# Shaping a nanobody against a QdtA cupin domain

A threonine on an exposed β-strand, offering both its hydroxyl and its backbone for hydrogen bonding, marks this site on a sugar 3,4-ketoisomerase QdtA cupin domain-containing protein from Flavobacteriaceae. Every structure and outcome described here was computed, and none rests on a binding measurement.

Target sequence: MWENSNPKLIKGGIHQDHRGSISFVNDFSLGRIKRFYTLSHPNTSIVRAWQGHKKQTRCFHVTKGVFFVACVKIDDWENPSKSLQAETFILDSKEPSVLFVPKGYANGIKALQNDSILLSFSETAFDDKIEDDEFRYDSNLWVDWKSIN

Starting nanobody (VHH): QVQLVESGGGLVQAGGSLRLSCAASGRTSSIKFMGWFRQAPGKEREIVGAIHSLVKYPYYADSVRGRVTISRDYAQNTVYLQMNSLKPEDTAVYYCAAATSYQSLGLLKPEDLDYWGQGTQVTVSS

Co-folded model of the target and the binder:
């Protein structure tokens, strides 16, 4: 799991009864997770791209709505090629999953439904965020976000 | 039940172009993901490219990237594979495939697909 060289969708399931539902992703280990946060996109026009980590992994889980997630393996952290192909994923709260993003990738996200909510999991504690491992690139580098609806 | 039918295969000269079609019928609303695979003689079936039903951002294998385009006609439930600059090494049976669950595009294996077409032969002569 943590040794994967490519982004991977770890599938889960839902149990539903008269009280509601329990969504689960039993194959996702929390053993290395130190921190998480939630983000909310009220509409489908909002794009967050690109954020990369040279030394860190990221995991994403959608609890409400649907997100499109694109992951790009960075070839040159100072001046990445503009021709890199994104690996793309649909994170749909009705089909629970965790997207594991290995180190060496940059990611971008866009909601496909209004009021979508995503959890982001990190191996790095809050204090460790001061380390120089946050890379940002122009959102229009690799994906034409206007074509993602 | 989903049925997939490929068409458009044939014999083509190296450097030429060919357009494959995959018509889907049955419970097509359950399809989350469609793709193209190929199998050359004596080799394992390999991905050519794939596309999520919800978005227009195809994935392509490195061996064909820049030479192929995947597109969809949602009204006709048809997926196309446009192949250009064909090489003799592109000779294979080409299969359309679909899944009813979301998939990891970069790790897609034949076992991850729920439905397969019968295949269409593409032969590229030198």
């Amino acid at each position: 799991m943590w040794e994967n060289s490519n982004p991977k969708l770890i599938k889960g399931g839902i149990h539903q009864d008269h009280r509601g539902s329990i969504s689960f992703v039993n194959d996702f280990s929390l053993g290395r997770i130190k921190r998480f946060y939630t983000l909310s996109h009220p509409n489908t026009s909002i794009v967050r791209a690109w954020q990369g980590h040279k030394k860190q992994t990221r995991c994403f889980h959608v609890t409400k709505g649907v997100f499109f997630v694109a992951c790009v393996k960075i070839d040159d952290w100072e001046n990445p090629s503009k021709s890199l192909q994104a690996e793309t994923f649909i994170l749909d709260s009705k089909e629970p999953s965790v997207l594991f993003v290995p180190k060496g990738y940059a990611n971008g996200i866009k909601a496909l439904q209004n009021d979508s909510i995503l959890l982001s999991f990190s191996e790095t504690a809050f204090d460790d965020k001061i380390e120089d491992d946050e890379f940002r690139y122009d959102s229009n580098l690799w994906v034409d976000w206007k074509s993602i609806n | 039940q989903v049925q997939l039918v490929e068409s458009g295969g044939g014999l083509v000269q190296a450097g030429g172009s060919l357009r494959l079609s995959c018509a889907a019928s049955g419970r097509t609303s359950s399809i989350k993901f469609m793709g193209w695979f190929r199998q050359a003689p004596g080799k394992e079936r390999e991905i050519v490219g794939a596309i999520h039903s919800l978005v227009k951002y195809p994935y392509y294998a490195d061996s064909v990237r820049g030479r192929v385009t995947i597109s969809r006609d949602y009204a006709q439930n048809t997926v196309y594979l446009q192949m250009n600059s064909l090489k003799p090494e592109d000779t294979a049976v080409y299969y359309c495939a679909a899944a009813t669950s979301y998939q990891s595009l970069g790790l897609l294996k034949p076992e991850d697909l729920d439905y397969w077409g019968q295949g269409t032969q593409v032969t590229v002569s030198s």

Residues are numbered sequentially along each chain, without an antibody numbering scheme. In the starting model, the binder's CDR2 loop lay across the target's threonine, Thr88, and a hydrophobic patch including Phe68, Ile90 and Leu112. CDR3 reached the target's Lys11 and Asp92, while Lys32 in CDR1 formed a salt bridge with the target's Glu95. Each mutant was made from the running best, initially this design, and compared with it.

## 1. Asparagine in place of Leu107

Leu107, in the binder's CDR3, rested against the target's Asn6 and Lys8. Replacing it with asparagine was predicted to improve binding, and the mutant became the running best.

Asn107 only grazed the target's Glu87. Elsewhere, the binder's Tyr57 gained a hydrogen bond to the target's Trp142 backbone, while CDR3 lost some hydrogen bonds. A polar residue may suit these polar surroundings, though the contacts offer no clear explanation.

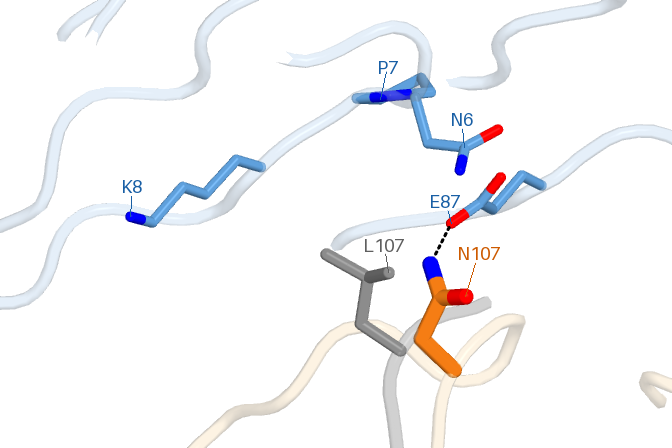
Asparagine in place of binder Leu107 near target Asn6, Pro7, Lys8 and Glu87, with the old side chain gray, the new one orange and target residues blue. Only one of the repeated predictions is pictured each time, with dashes for its possible hydrogen bonds; some don't hold up in repeat predictions, and the text doesn't count them.

## 2. Valine in place of Tyr57

The binder's Tyr57, in CDR2, lay against the target's Phe68, Ala86, Thr88, Val143 and Ile148, and hydrogen-bonded to the backbone of Ala86 and Trp142. Valine left predicted binding essentially unchanged, so the running best kept tyrosine.

Val57 retained only the target's Phe68 and Ile148. Tyrosine's hydrogen bonds apparently added little, perhaps because water could satisfy the same groups.

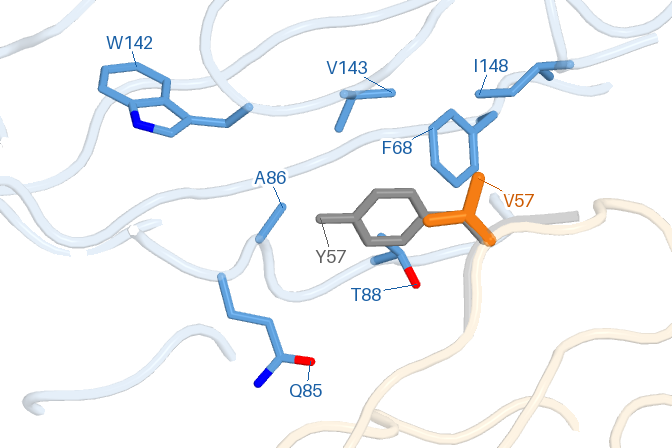
Valine in place of binder Tyr57, with target Phe68, Ala86, Thr88, Trp142, Val143 and Ile148.

## 3. Tyrosine in place of Gln103

Gln103, in the binder's CDR3, made only glancing contact with the target's Leu9 and Lys11. Tyrosine here was predicted to weaken binding and was not kept.

Tyr103 did form a hydrogen bond to the target's Lys11. That bond may not have repaid the cost of accommodating a bulky ring at the interface's edge.

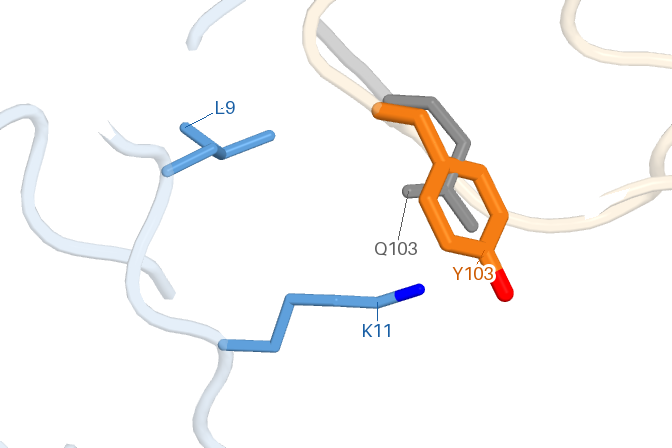
Tyrosine in place of binder Gln103, beside target Leu9 and Lys11.

## 4. Leucine in place of His52

In CDR2, the binder's His52 sat against the target's Thr88, Phe89 and Ile90, hydrogen-bonding to Thr88's side chain and backbone. With leucine there, binding was predicted to weaken sharply, and histidine stayed.

The mutant could not be placed reliably on the target, so its contacts are unknown. Leucine has neither a flat ring nor a polar group, and probably could not replace histidine as a partner for the threonine.

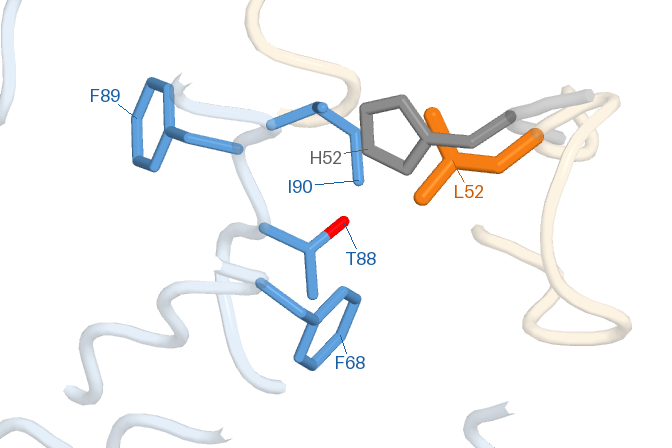
Leucine in place of binder His52, with target Phe68, Thr88, Phe89 and Ile90.

## 5. Glutamate in place of Leu54

The binder's Leu54, also in CDR2, nestled against the target's Ile90 and Leu112. Glutamate was predicted to impair binding severely and was discarded.

Glu54 merely brushed the target's Ile90 and Asn149. The binder's His52 also lost the target's Phe89, and its Tyr57 lost Phe68. A carboxylate is costly to bury among hydrocarbons, and losing the leucine's fit probably loosened the surrounding loop.

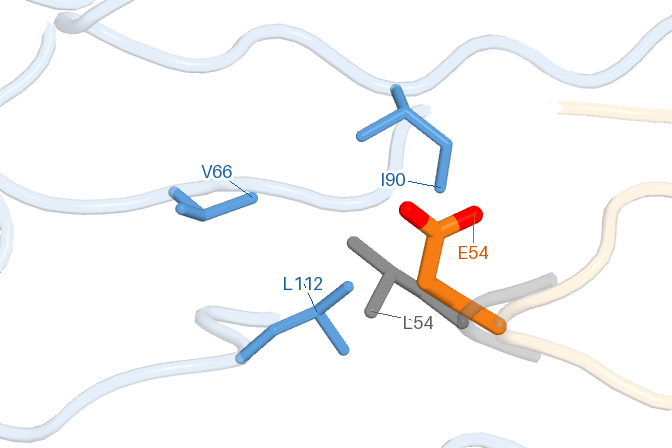
Glutamate in place of binder Leu54, near target Val66, Ile90 and Leu112.

## 6. Tryptophan in place of His52

The binder's His52, hydrogen-bonded to the target's Thr88 and touching Phe89 and Ile90, was next changed to tryptophan. This mutation was predicted to strengthen binding greatly, giving a new running best.

Trp52 covered the same target residues and kept a hydrogen bond to Thr88's side chain, though not to its backbone. In CDR3, Leu105 gained a backbone-to-backbone hydrogen bond with the target's Thr88, Ser104 met the target's Glu87, and Ser101 regained a bond to its Lys11. Indole probably suited the strand by combining a broader surface with a ring NH donor like histidine's.

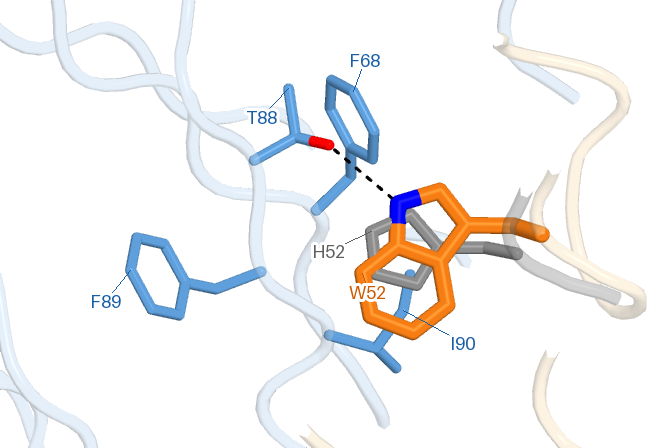
Tryptophan in place of binder His52, with target Phe68, Thr88, Phe89 and Ile90.

## 7. Proline in place of Leu54

Proline was substituted for the binder's Leu54, which still contacted the target's Ile90 and Leu112. Predicted binding weakened markedly, and leucine was retained.

Pro54 lost that packing and only skimmed the target's Asn149, while the newly gained CDR3 contacts disappeared. Proline is nonpolar, but short and restrictive to the backbone. Together with glutamate, it suggested that this position needs a hydrophobic side chain with enough reach.

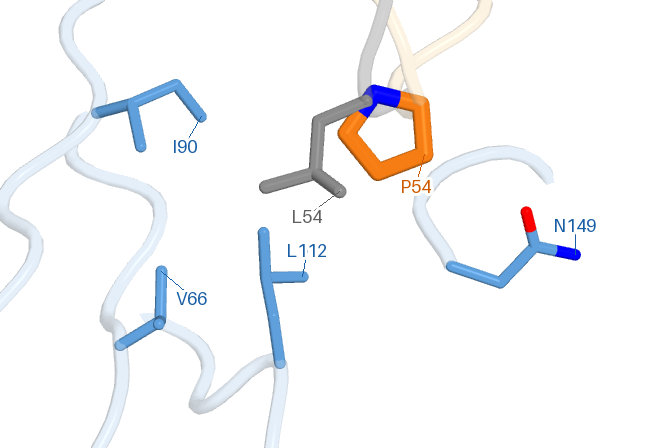
Proline in place of binder Leu54, near target Val66, Ile90, Leu112 and Asn149.

## 8. Tryptophan in place of Tyr57, valine in place of Ser104, lysine in place of Leu105

The binder's Tyr57 touched the target's Phe68, Thr88, Val143 and Ile148. Its Ser104 hydrogen-bonded to the target's Glu87 and lay against Phe89, and its Leu105 paired backbones with the target's Thr88. Together, the three mutations were predicted to impair binding greatly, and none was carried forward.

No dependable model of the complex emerged. Extra bulk, a lost hydroxyl and a new charge could each have contributed, but their effects cannot be separated.

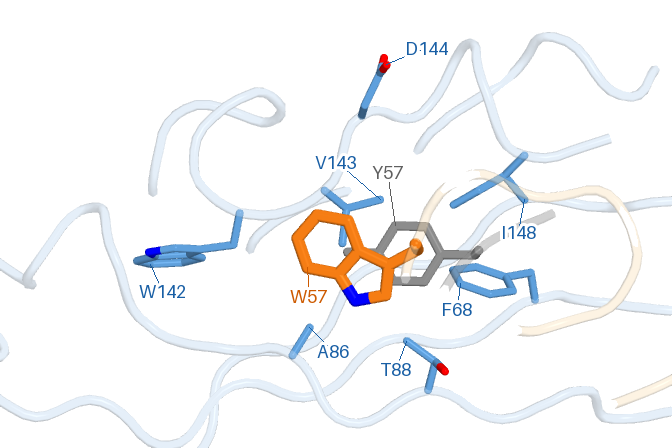
Tryptophan in place of binder Tyr57, with target Phe68, Ala86, Thr88, Trp142, Val143 and Ile148.

## 9. Leucine in place of Tyr57

Here only the binder's Tyr57 changed, from its position against the target's Phe68, Thr88, Val143 and Ile148. Leucine was predicted to weaken binding, leaving the running best as it was.

Leu57 reached the target's Val143 and Ile148 but missed Phe68 and Thr88. Since the tolerated valine had kept Phe68, albeit in an earlier background, touching that ring may matter more than hydrophobicity alone.

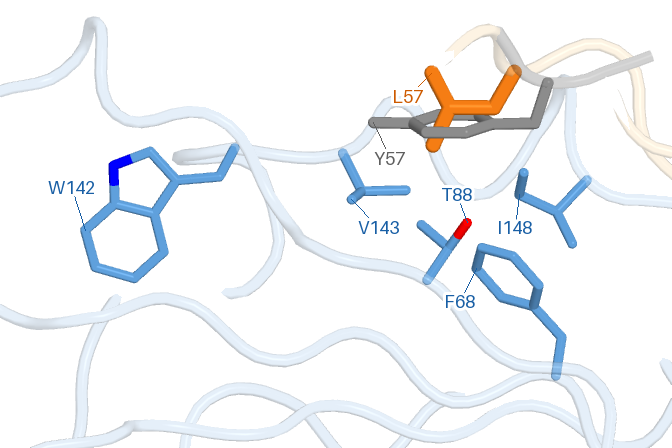
Leucine in place of binder Tyr57, with target Phe68, Thr88, Trp142, Val143 and Ile148.

## 10. Serine in place of Leu105

The binder's Leu105 engaged the target through its backbone hydrogen bond with Thr88. Serine was predicted to impair binding heavily and was dropped.

Ser105 kept that bond and added hydrogen bonds and packing with the same threonine. Meanwhile, the binder's Leu54 lost the target's Leu112, and its Ser104 no longer lay against Glu87. The local contacts do not explain the loss; leucine's side chain may have helped hold CDR3 in shape.

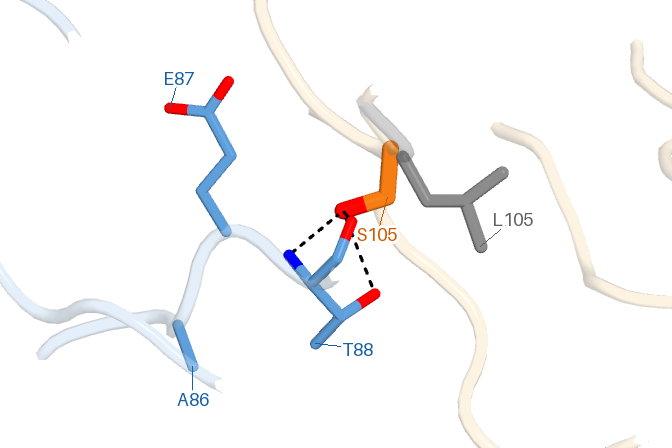
Serine in place of binder Leu105, beside target Ala86, Glu87 and Thr88.

## 11. Phenylalanine in place of Trp52

The binder's Trp52 covered the target's Thr88, Phe89 and Ile90 and hydrogen-bonded to the threonine. Phenylalanine was predicted to weaken binding substantially, so tryptophan remained.

Phe52 touched the same residues without the hydrogen bond. Despite some gains elsewhere, the binder's Tyr102 lost its bond to the target's Asp92, and its Ser104 let go of Glu87. Aromaticity alone seemed insufficient, pointing to the NH that histidine and tryptophan share.

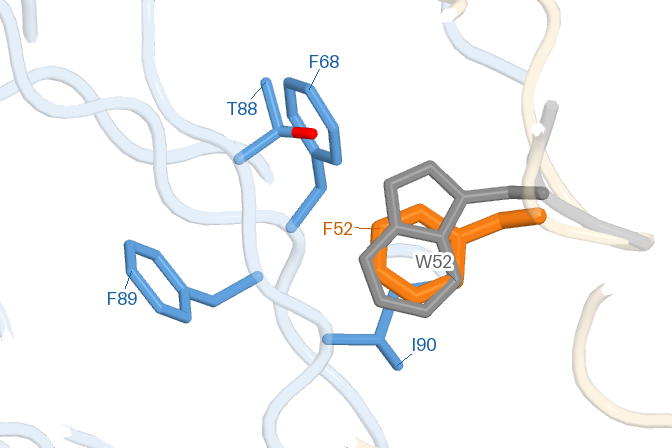
Phenylalanine in place of binder Trp52, with target Phe68, Thr88, Phe89 and Ile90.

## 12. Asparagine in place of Leu105

Asparagine replaced the binder's Leu105, whose backbone paired with that of the target's Thr88. The mutation was predicted to impair binding severely and was not retained.

Asn105 touched the threonine and hydrogen-bonded to its side chain and backbone, but the backbone-to-backbone pairing vanished. As with serine, new polar contacts did not compensate for removing leucine, which again suggested a structural role for the hydrophobic side chain.

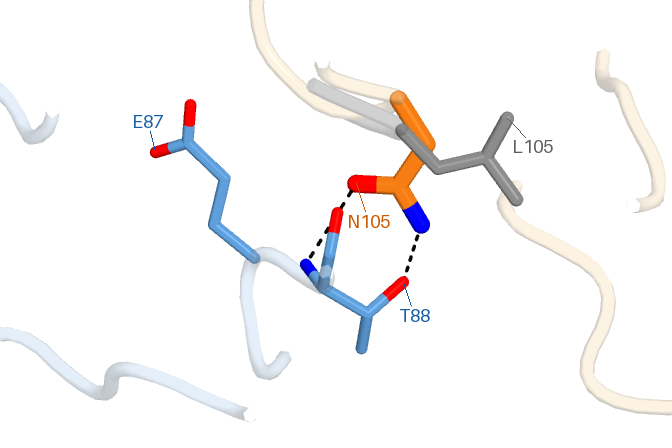
Asparagine in place of binder Leu105, beside target Glu87 and Thr88.

## 13. Isoleucine in place of Phe33, valine in place of Tyr57, arginine in place of Gly106

On the binder, Phe33 in CDR1 had no persistent target contact, and Gly106 in CDR3 scarcely reached the target's Glu87. Tyr57 lay against the target's Phe68, Thr88, Val143 and Ile148. The combination was predicted to improve binding, and all three mutations entered the running best.

Ile33 stayed clear of the target, and Val57 touched its Phe68 and Thr88. Arg106 formed a salt bridge with the target's Glu87, hydrogen-bonded to the Pro7 backbone and leaned on Asn6. The binder's Tyr59, Tyr60 and Arg65 lost contacts around the target's Ser83 and Gln85. Arginine's new interactions were a plausible source of the gain, but this mutant alone could not assign credit.

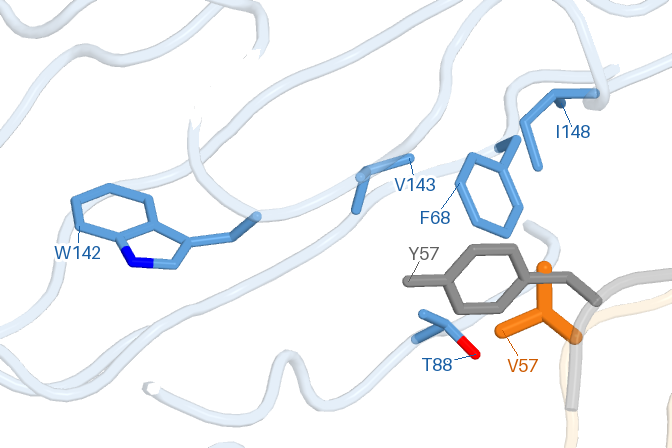
Valine in place of binder Tyr57, with target Phe68, Thr88, Trp142, Val143 and Ile148.

## 14. Methionine in place of Trp52

The binder's Trp52 still spanned the target's Thr88, Phe89 and Ile90, with its hydrogen bond to Thr88. A steep weakening of binding was predicted for methionine, which was set aside.

Met52 kept the packing but lost the bond. The binder's Val55 and Val57 also slipped from the target's Leu112 and Phe68, respectively. Like leucine and phenylalanine, methionine lacks a ring NH, strengthening the inference that this donor matters.

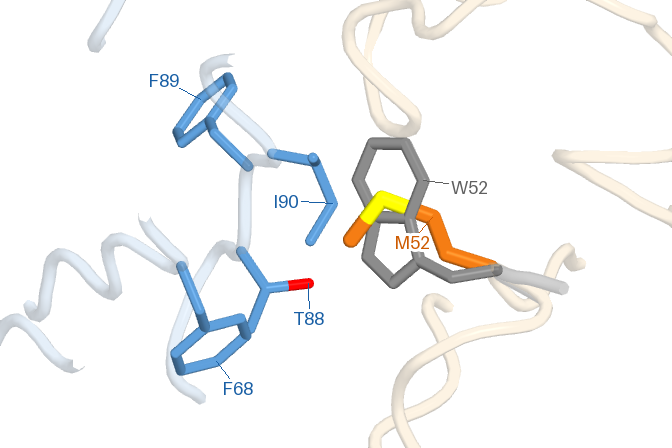
Methionine in place of binder Trp52, with target Phe68, Thr88, Phe89 and Ile90.

## 15. Isoleucine in place of Arg106

The binder's Arg106 linked the target's Glu87, through a salt bridge, with Asn6 and the Pro7 backbone. Isoleucine was predicted to impair binding and was not adopted.

Ile106 simply rested against the target's Glu87, and the distant salt bridge between binder Lys32 and target Glu95 also disappeared. Nonpolar bulk was apparently a poor substitute for arginine's charge and reach.

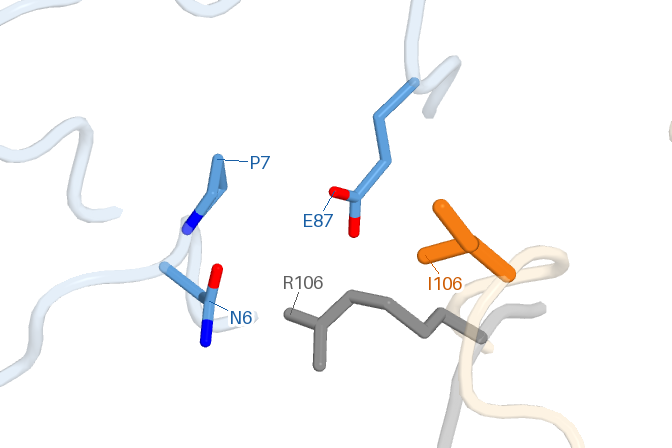
Isoleucine in place of binder Arg106, near target Asn6, Pro7 and Glu87.

## 16. Glycine in place of Arg106

Restoring glycine removed the binder side chain that touched the target's Asn6, Pro7 and Glu87. Binding was predicted to weaken, so arginine stayed.

Gly106 made no lasting target contact. The binder's Tyr59 and Tyr60 returned to the target's Gln85, but its Lys32 lost Glu95. Because Ile33 and Val57 were still present, this reversal isolated arginine's contribution and supported a role for it in the triple mutant's gain.

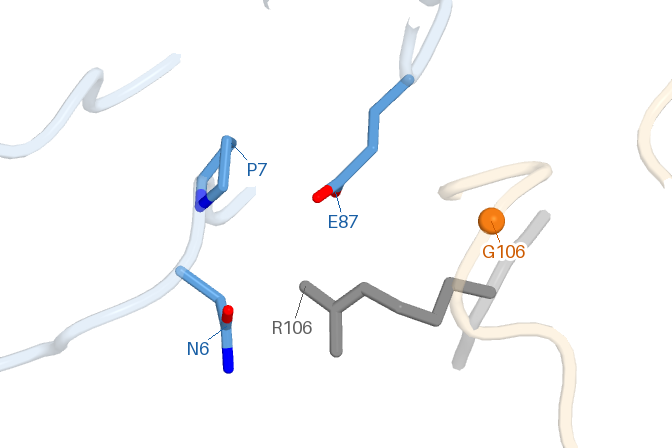
Glycine in place of binder Arg106, near target Asn6, Pro7 and Glu87.

## 17. Arginine in place of Tyr102

In CDR3, the binder's Tyr102 lay against the target's Ile90 and Asp92 and made backbone hydrogen bonds with Lys11 and Glu95. Arginine was predicted to weaken binding greatly and was discarded.

Arg102 kept the packing and formed salt bridges with the target's Asp92 and Glu95. However, the binder's Lys32 lost Glu95, and its Leu54 lost Leu112. Arginine may have competed with the lysine while covering the target's Ile90 less well than an aromatic ring.

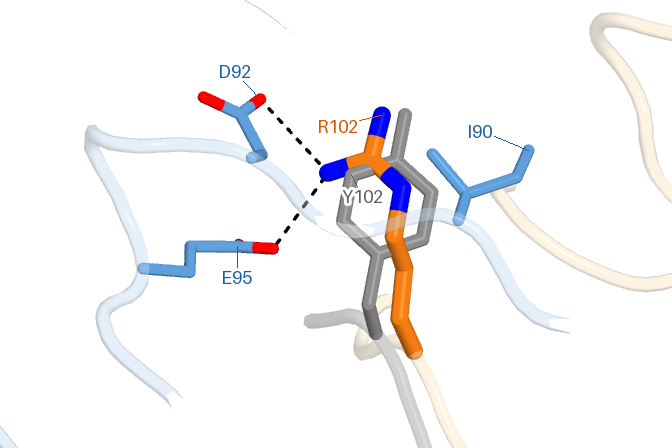
Arginine in place of binder Tyr102, with target Ile90, Asp92 and Glu95.

## The final design and what the target wants

The overall best was mutant 13, carrying Ile33, Trp52, Val57, Arg106 and Asn107. It was predicted to bind far more strongly than the starting design, with a confidently modelled interface.

Final sequence: QVQLVESGGGLVQAGGSLRLSCAASGRTSSIKIMGWFRQAPGKEREIVGAIWSLVKVPYYADSVRGRVTISRDYAQNTVYLQMNSLKPEDTAVYYCAAATSYQSLRNLKPEDLDYWGQGTQVTVSS

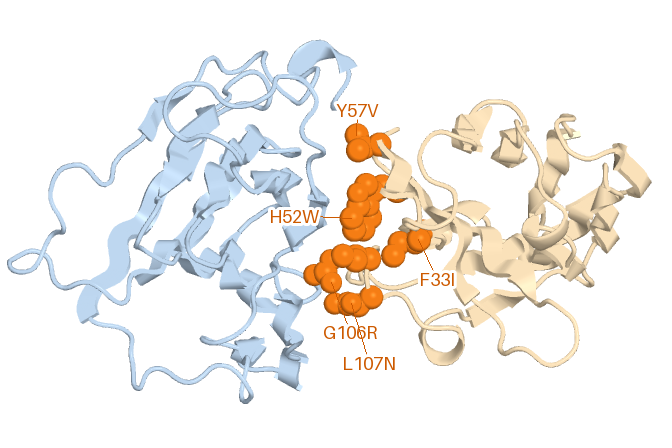
The final complex, with the target pale blue, the binder pale orange and side chains differing from the start as orange spheres.

The predictions favor a broad ring with an NH donor at binder position 52, best supplied by tryptophan, against the target's Thr88, Phe89 and Ile90. Beside it, binder Leu54, Val55 and either valine or tyrosine at 57 cover the hydrophobic patch of target Phe68, Ile90 and Leu112. In CDR3, they favor tyrosine at 102 over the target's Ile90 and Asp92, leucine at 105, and arginine at 106 facing the target's Glu87 and Pro7 backbone. Asparagine was preferred to leucine at binder position 107. Binder Lys32 pairs with target Glu95, though it was never varied.

On the binder, the predictions argue against side chains without a donor at 52, glutamate or proline at 54, leucine at 57, arginine at 102, tyrosine at 103, small polar residues at 105, and isoleucine or glycine at 106. Added hydrogen bonds or salt bridges were no guarantee of stronger predicted binding, especially when existing packing was lost along the way.